Target: CENP-V/GFA domain-containing protein from unclassified Paracoccaceae

Target sequence: MTKLAGSCQCGSITFSSELEPMFVNQCNCERCRKMFGVVQASAIFADHEVEFNGEPSIYTFEGGSGGKIHAHFCPICATKTHFYADALDGLVGIVLGTIDDNHKYPPNSEIFTNYKLNWLKDNGCITESFEEAAVYERLEKVIKSLEDRDIL

Starting minibinder: NSELLKKRVALLKRMLEKMRDVVESSGMDEEVKELFEKALDYFEKALDKVGLNEERINRIGRDMFFLFIIIAEQAIDSDHQ

Predicted structure:
């Protein structure tokens, strides 16, 4: 049963999934700002969990982490619908604005907060943030998050 | 949806192994590699014990995403040296 669906602005590209996203991420880096306007907000799935229809065009660029990002967009209406990152092979990001009922999926994580526009105020939905800091500090934060869930 | 969640867990496990290979083959300092390998081991244990609780699986996936970003950045930096 479909739980999520959406499209580009003109409807030529559509997608659907039977699962909810794993999480919704906001990327604050400058490259994403140029590509997506203000921020890049996307719902993250395993790539096989989303069914796409239509024929997107692809623009490939280097993302904030240094790896290649393959942004898919509608060649008719220019809407960016989804992207793949080589560094995260196996995942697909669905551009939040293309999802029907996207108010149901607020970002609950963000990255590259050092580049965040100062007029974008935290509205309380983001529960995990990741900024560029020394590698040891970043690893400790990730491990602590996992330990707080009592899985280990 | 239990079969779909099993596939999601299996994907996350495959991504961990890909990242382990990235760490191992990188030019990172051995001390840094040991830290990443320890973190990957923690996530592997978490995925082995997570069951089919969608919320817990998804939170593990989100935390793994942060780890993967850190690994990718460090591996690329070390390869450009």
């Amino acid at each position: 049963m479909t739980k999520l669906a959406g499209s580009c602005q003109c409807g030529s590209i559509t997608f659907s999934s039977e699962l909810e996203p794993m999480f919704v991420n906001q990327c604050n880096c400058e490259r994403c700002r140029k590509m997506f306007g203000v921020v890049q907000a996307s719902a993250i799935f395993a790539d096989h969990e989303v069914e796409f229809n239509g024929e997107p065009s692809i623009y490939t660029f280097e993302g904030g982490s240094g790896g290649k990002i393959h942004a898919h967009f509608c060649p008719i209406c220019a809407t960016k619908t989804h992207f793949y990152a080589d560094a995260l092979d196996g995942l697909v990001g669905i551009v939040l604005g293309t999802i029907d009922d996207n108010h149901k999926y607020p970002p609950n994580s963000e990255i590259f907060t050092n580049y965040k526009l100062n007029w974008l105020k935290d509205n309380g939905c983001i529960t995990e943030s990741f900024e560029e800091a020394a590698v040891y500090e970043r690893l400790e934060k990730v491990i602590k998050s996992l330990e707080d869930r009592d899985i280990l | 949806n239990s079969e779909l969640l099993k596939k999601r867990v299996a994907l996350l496990k495959r991504m961990l192994e890909k990242m382990r290979d990235v760490v191992e083959s990188s030019g990172m300092d051995e001390e840094v590699k040991e830290l990443f390998e320890k973190a990957l081991d923690y996530f592997e244990k978490a995925l082995d014990k997570v069951g089919l609780n969608e919320e817990r699986i998804n939170r593990i996936g989100r935390d793994m995403f942060f780890l993967f970003i850190i690994i990718a950045e460090q591996a690329i930096d070390s390869d450009h040296q």

All structures and binding outcomes here came from computational prediction, and none was measured.

## Variant 1

Changing binder leucine 4 to methionine and glutamate 31 to threonine was predicted to be deleterious. In helix 1, Met4 kept leucine's contact with target Leu19 and also reached Glu18. In helix 2, Thr31 grazed target Tyr136, where glutamate had had no stable partner. These contacts did not explain the decline, and the starting design remained the incumbent.

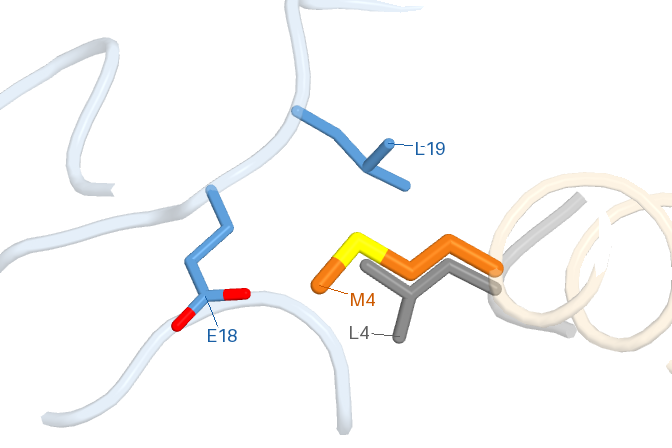
Leucine 4 to methionine near target Glu18 and Leu19, with the old side chain gray, the new one orange and target residues blue. The close-ups each come from a single predicted structure, whose polar contacts are dashed; the text follows the consensus of the predictions, so the two can differ.

## Variant 2

With arginine 8 changed to phenylalanine, predicted binding was far weaker. From helix 1, Arg8 had lain against target Leu19 and Met22, hydrogen-bonded to the Glu20 backbone and formed a salt bridge with Glu49. The variant could not be placed reliably on the target. A phenyl ring can make neither polar interaction, which probably contributed to the loss.

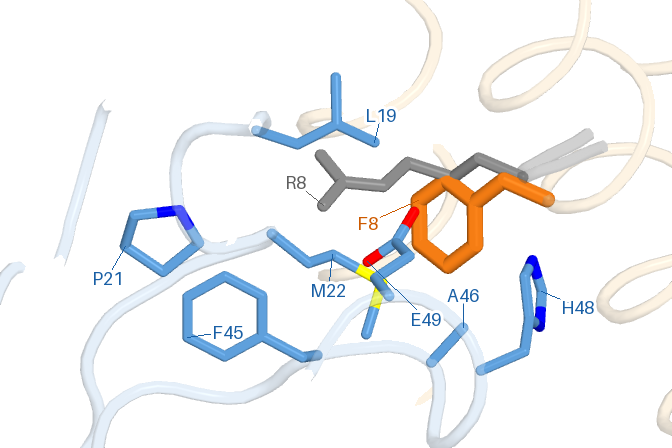
Arginine 8 to phenylalanine, with target Leu19, Met22 and Glu49.

## Variant 3

Asparagine 1 to lysine, arginine 8 to lysine and glycine 61 to threonine together gave a poorer predicted binder. Lys8 preserved the interactions with target Glu49 and Met22 but lost Leu19 and the Glu20 backbone bond, suggesting that charge alone did not replace arginine. Lys1 touched target Leu19 but sat near the like charge of target Lys3, and Thr61 in helix 3 met target Met22. Any of the changes could have contributed.

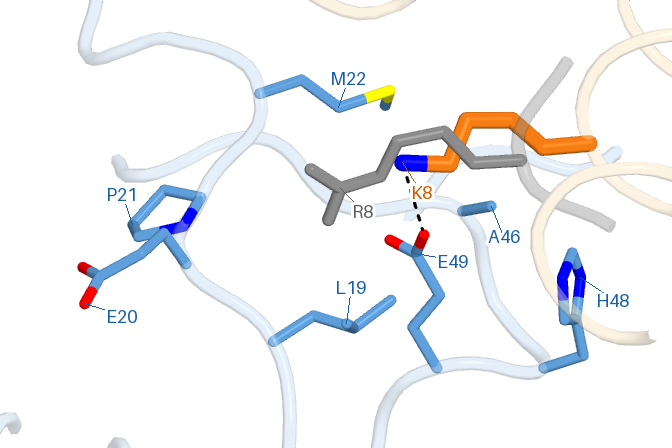
Arginine 8 to lysine, with target Leu19, Glu20, Met22 and Glu49.

## Variant 4

For arginine 8 to tryptophan, phenylalanine 43 to tyrosine and glutamate 54 to proline, the predicted effect was strongly negative. No dependable binding geometry emerged. Tryptophan removed the charge that had paired with target Glu49, tyrosine added a hydroxyl to a helix 2 ring that had touched target Val142 and Leu146, and proline may have disturbed helix 3. Their effects could not be separated.

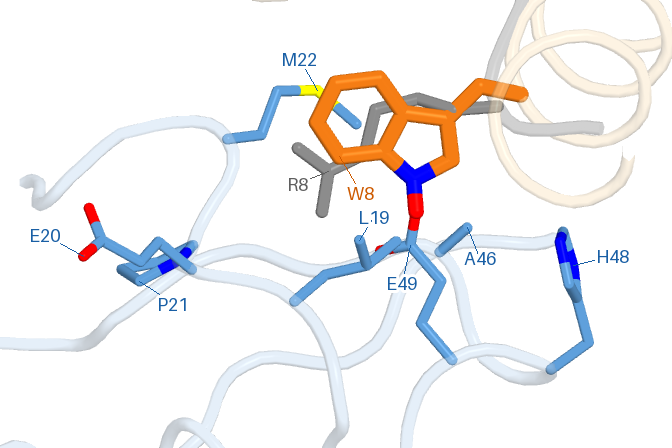
Arginine 8 to tryptophan, with target Glu20, Met22 and Glu49.

## Variant 5

Predicted binding was weaker with leucine 4 to tyrosine, arginine 62 to phenylalanine and glutamate 73 to aspartate. Tyr4 still touched target Leu19. In helix 3, Phe62 retained target Phe23, Ser109 and Glu128 but gave up hydrogen bonds to Thr127 and the Asn108 backbone. The shorter Asp73 lost the salt bridge to target Arg138 and only brushed Ser65. The missing polar contacts were a possible cause, though no change was isolated.

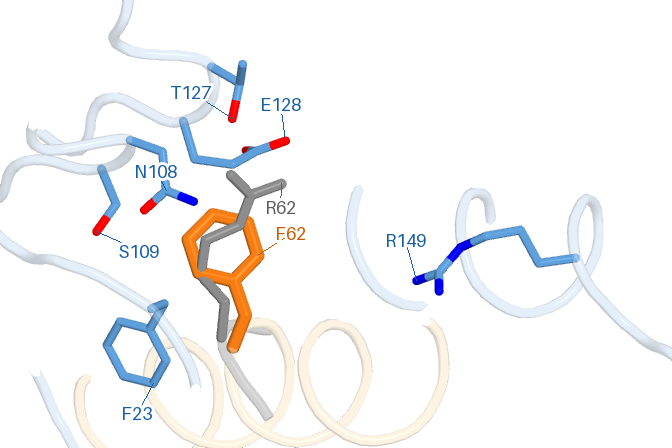
Arginine 62 to phenylalanine, with target Phe23, Asn108, Ser109, Thr127 and Glu128.

## Variant 6

Combining arginine 8 to tryptophan with arginine 59 to glutamate gave a much poorer predicted binder. Arg59 in helix 3 had sat beside target Arg149, so glutamate might in principle have relieved a repulsion. The modelled placement was too uncertain to tell, as with the earlier aromatic replacements of binder Arg8.

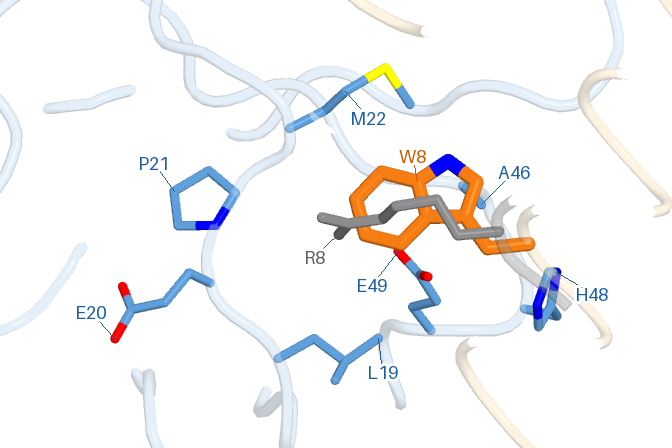
Arginine 8 to tryptophan, with target Leu19, Glu20, His48 and Glu49.

## Variant 7

Asparagine 1 to alanine with arginine 8 to glutamine was predicted to be strongly deleterious. Ala1, like asparagine, only skimmed target Glu18. Gln8 touched target Met22 and Glu49 but lacked the salt bridge, the Glu20 backbone bond and the Leu19 contact. Position 8 was the likelier cause, since a shorter, neutral side chain could supply neither arginine's reach nor its charge.

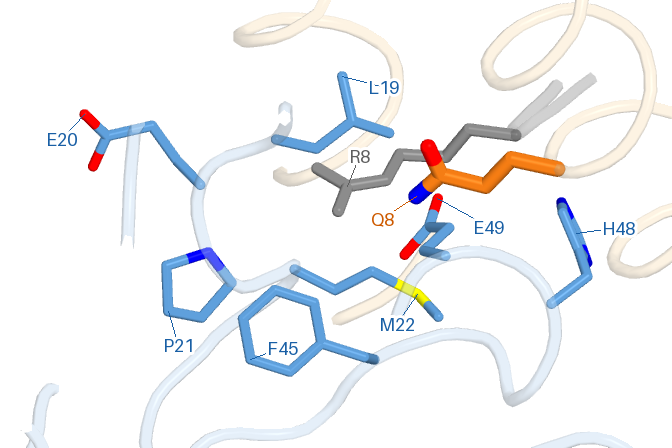
Arginine 8 to glutamine, with target Leu19, Glu20, Met22 and Glu49.

## Variant 8

Changing asparagine 1 to serine was predicted to be neutral. The faint contact with target Glu18 disappeared, suggesting that the binder's first residue contributed little. The starting design stayed the incumbent.

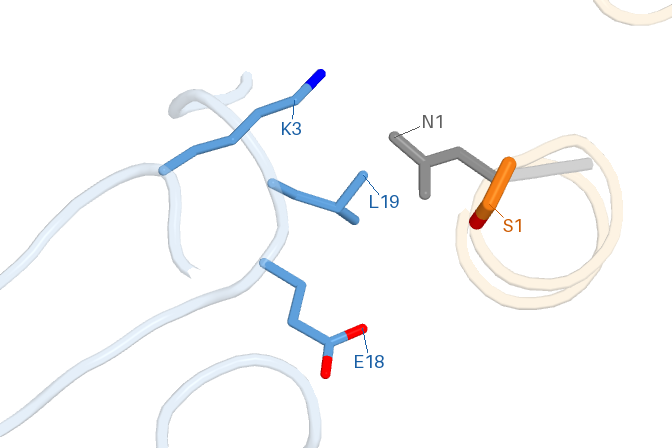
Asparagine 1 to serine, with target Lys3, Glu18 and Leu19.

## Variant 9

The predicted effect of phenylalanine 65 to histidine was negative. From helix 3, Phe65 had rested against target Phe23, Asn25, Leu88 and Ile111, whereas His65 kept only Phe23 and Leu88. The smaller, more polar ring probably filled this largely hydrophobic site less well.

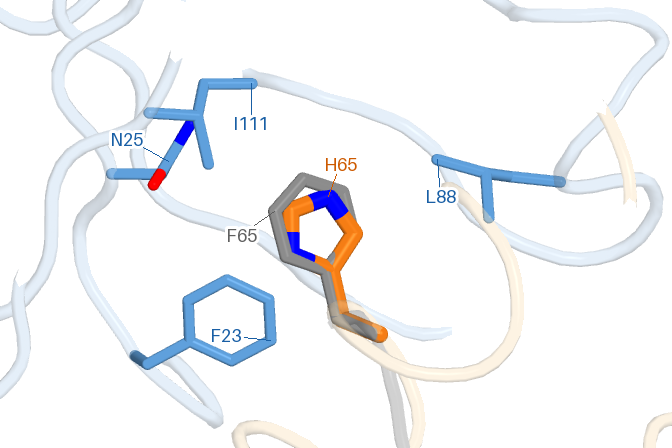
Phenylalanine 65 to histidine, with target Phe23, Asn25, Leu88 and Ile111.

## Variant 10

Changing aspartate 63 to leucine was predicted to be beneficial. This helix 3 position traded a salt bridge with target Arg149 for contacts with Phe130, Ser145 and Leu146. Next to it, binder Arg62 gained a salt bridge with target Glu128 and lost its bond to Thr127. Covering nonpolar surface was apparently worth more than the original charge pair. This variant became the incumbent.

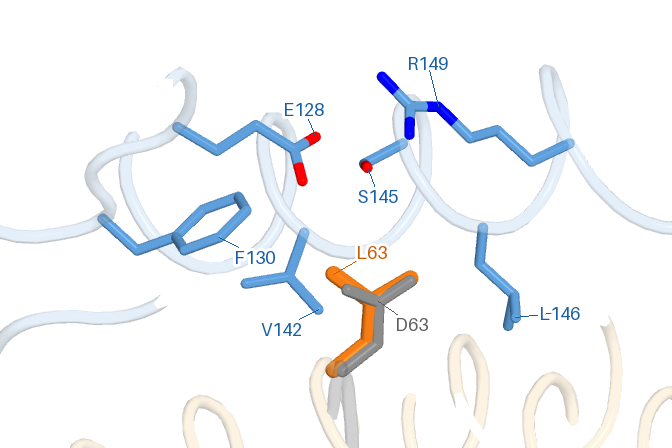
Aspartate 63 to leucine, with target Phe130, Ser145, Leu146 and Arg149.

## Variant 11

Leucine 4 to valine made predicted binding far weaker. In the incumbent, Leu4 touched target Glu18 and Leu19, while Val4 reached only Leu19. Valine is shorter and less suited to helices, which may have mattered, but the small difference in contacts did not account for so large a drop.

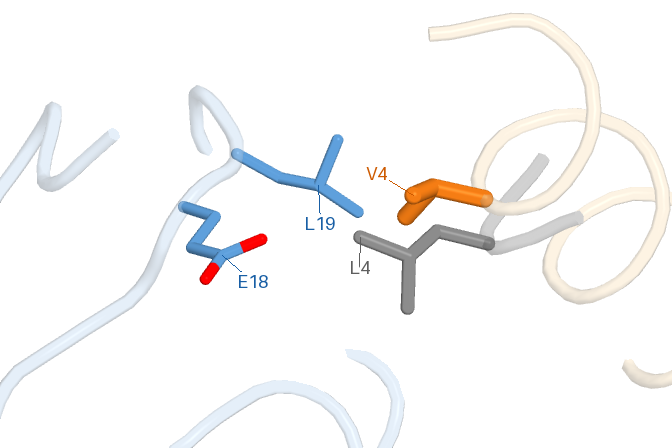
Leucine 4 to valine, with target Glu18 and Leu19.

## Variant 12

Lysine 18 to arginine with arginine 62 to methionine left predicted binding about the same. In helix 1, Arg18 replaced the salt bridge to target Asp89 with a hydrogen bond to that residue's backbone. Met62 lost the salt bridge to target Glu128 but lay against it, Phe23 and Ser109. Neither change was carried forward.

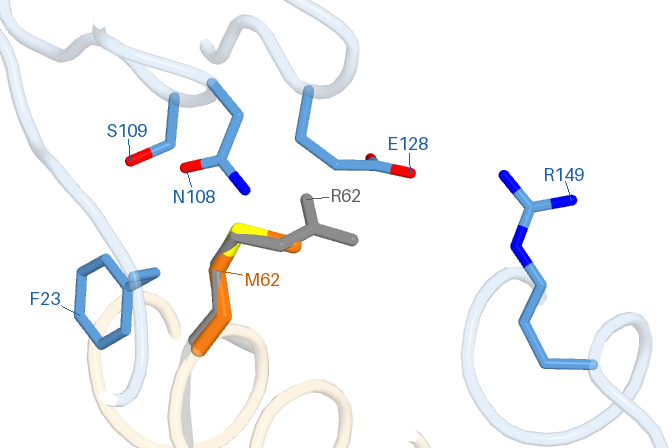
Arginine 62 to methionine, with target Phe23, Ser109 and Glu128.

## Variant 13

Lysine 7 to alanine together with leucine 67 to phenylalanine had a large negative predicted effect. Ala7 in helix 1 lost most of lysine's contact with target His48. In helix 3, Leu67 had only grazed target Leu139, whereas Phe67 pressed against Val142, Ile143 and Leu146. Binder Tyr42 and Phe43 meanwhile lost target Ile143 and Val142, respectively. The ring may have displaced its neighbors, although the loss at His48 could also have been responsible.

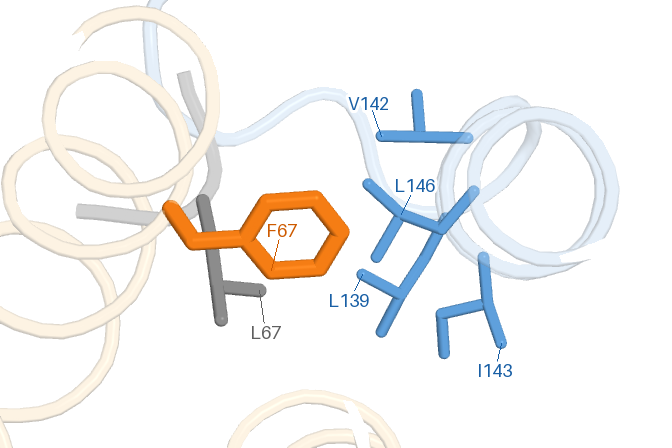
Leucine 67 to phenylalanine, with target Leu139, Val142, Ile143 and Leu146.

## Variant 14

On its own, arginine 62 to methionine was predicted to be neutral. Met62 again touched target Phe23, Ser109 and Glu128, and binder Phe66 gained contact with Glu128. A long, flexible, uncharged side chain seemed able to compensate for the lost salt bridge. The incumbent was retained.

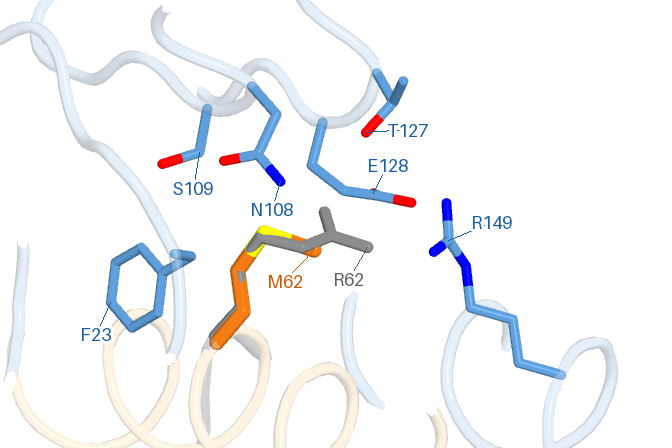
Arginine 62 to methionine, with target Phe23, Asn108, Ser109 and Glu128.

## Variant 15

Leucine 11 to asparagine, phenylalanine 43 to histidine and glutamine 74 to valine gave a better predicted binder. In helix 1, Asn11 kept target Ala46, added His48 and hydrogen-bonded to the backbone of Gly90, which leucine had merely touched. His43 retained target Leu146 but lost Val142, and Val74 in helix 3 met target Val135 as glutamine had. The new hydrogen bond was a plausible contributor, but the changes were not tested separately. All three entered the new incumbent.

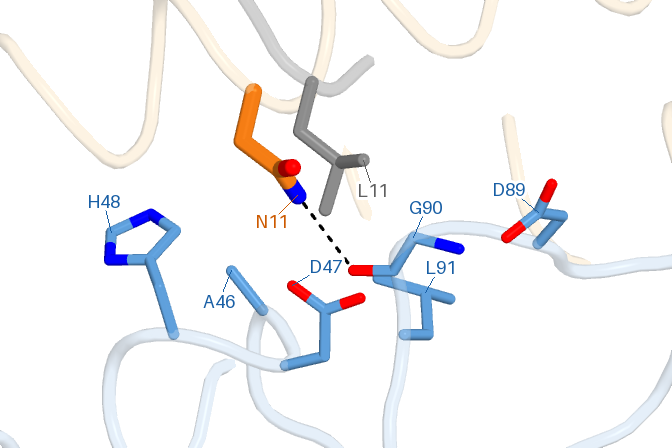
Leucine 11 to asparagine, with target Ala46, His48 and Gly90.

## Variant 16

Glycine 61 to aspartate was predicted to be highly deleterious. Gly61 had sat in light contact with target Met22 and Phe23, and the variant had no trustworthy modelled placement. A carboxylate would probably be crowded and poorly solvated beside these nonpolar residues. Limited room would also fit the earlier decline with Thr61, though other changes accompanied that one.

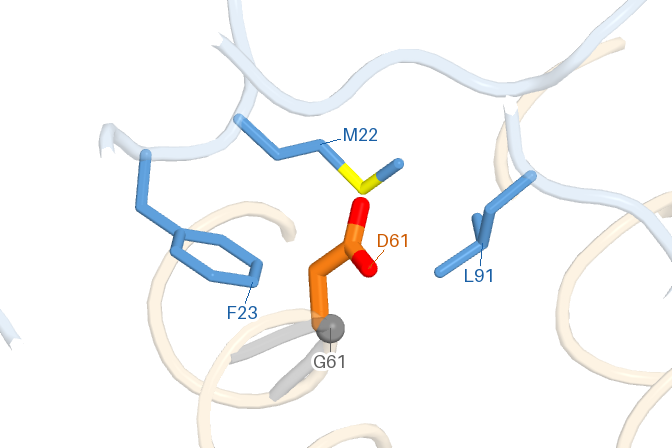
Glycine 61 to aspartate, laid onto the earlier design's pose, with target Met22, Phe23 and Leu91.

## Variant 17

With asparagine 11 to threonine and arginine 62 to methionine, predicted binding was stronger. Thr11 touched target Ala46 and Gly90 and hydrogen-bonded to His48 instead of the Gly90 backbone. Met62 kept target Phe23, gave up arginine's bond to Thr127 in this incumbent, and added Ser109 and Glu128. The earlier neutral result for methionine hinted at a role for Thr11, but it came from a different background. Both changes were carried into the new incumbent.

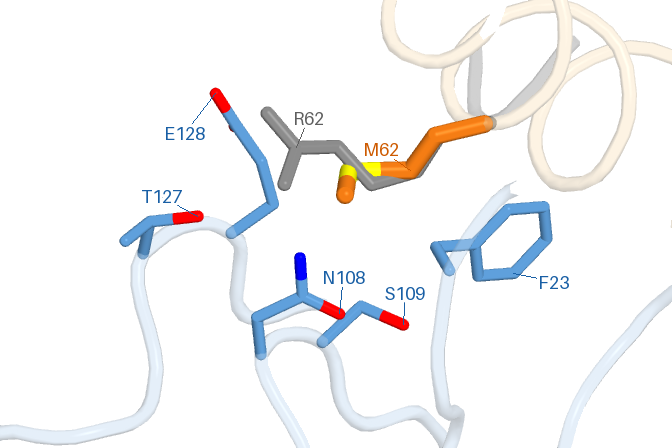
Arginine 62 to methionine, with target Phe23, Ser109, Thr127 and Glu128.

## Variant 18

Alanine 39 to histidine with arginine 59 to glutamine had little net predicted effect. In helix 2, His39 lay against target Leu139 and Ile143, where alanine had made only slight contact with Ile143 and Glu147. Gln59 lost arginine's salt bridge to target Glu128 and touched Arg149 instead. Gain and loss may have cancelled, and the incumbent stood.

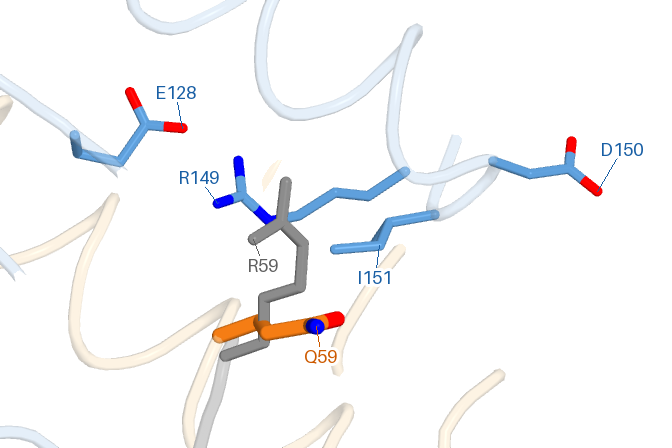
Arginine 59 to glutamine, with target Glu128 and Arg149.

## The resulting design

Best design: NSELLKKRVATLKRMLEKMRDVVESSGMDEEVKELFEKALDYHEKALDKVGLNEERINRIGMLMFFLFIIIAEVAIDSDHQ

Variant 17 was the best overall, a far better predicted binder than the start, with a confidently modelled interface. It carried leucine 11 to threonine, phenylalanine 43 to histidine, arginine 62 to methionine, aspartate 63 to leucine and glutamine 74 to valine.

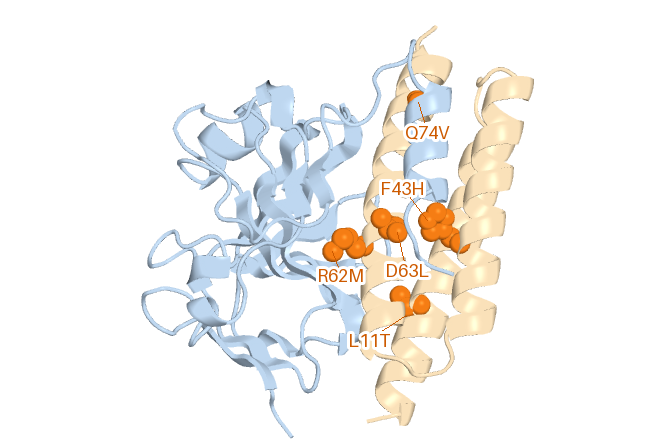
The final complex, with the target pale blue, the binder pale orange and side chains that differ from the start as orange spheres.

## What the predictions favored

In binder helix 1, the predictions favored Arg8, which combined nonpolar contact with bonds to target Glu49 and the Glu20 backbone. Every variant that replaced it fared worse. They also favored keeping Leu4 against target Leu19. A small polar residue at position 11, near target His48 and Gly90, appeared in improved designs, though always alongside other changes.

In helix 3, they favored a hydrophobic ring at position 65 against target Phe23 and Leu88, and glycine at 61. Leucine over aspartate at 63 was the only gain traced to a single change, although its partners had shifted to target Arg149 and Ile151 in the final model. Position 62 accepted arginine or methionine. Binder Phe66 against target Ile111 and Phe130, and helix 2 residues Phe36 and Tyr42 along the target's C-terminal stretch, also carried the modelled interface but were never varied.

The predictions argued most clearly against an aromatic residue at binder position 8, valine at 4, aspartate at 61 and histidine at 65. They also disfavored trimming Lys7 while enlarging Leu67, even though the larger residue added contacts.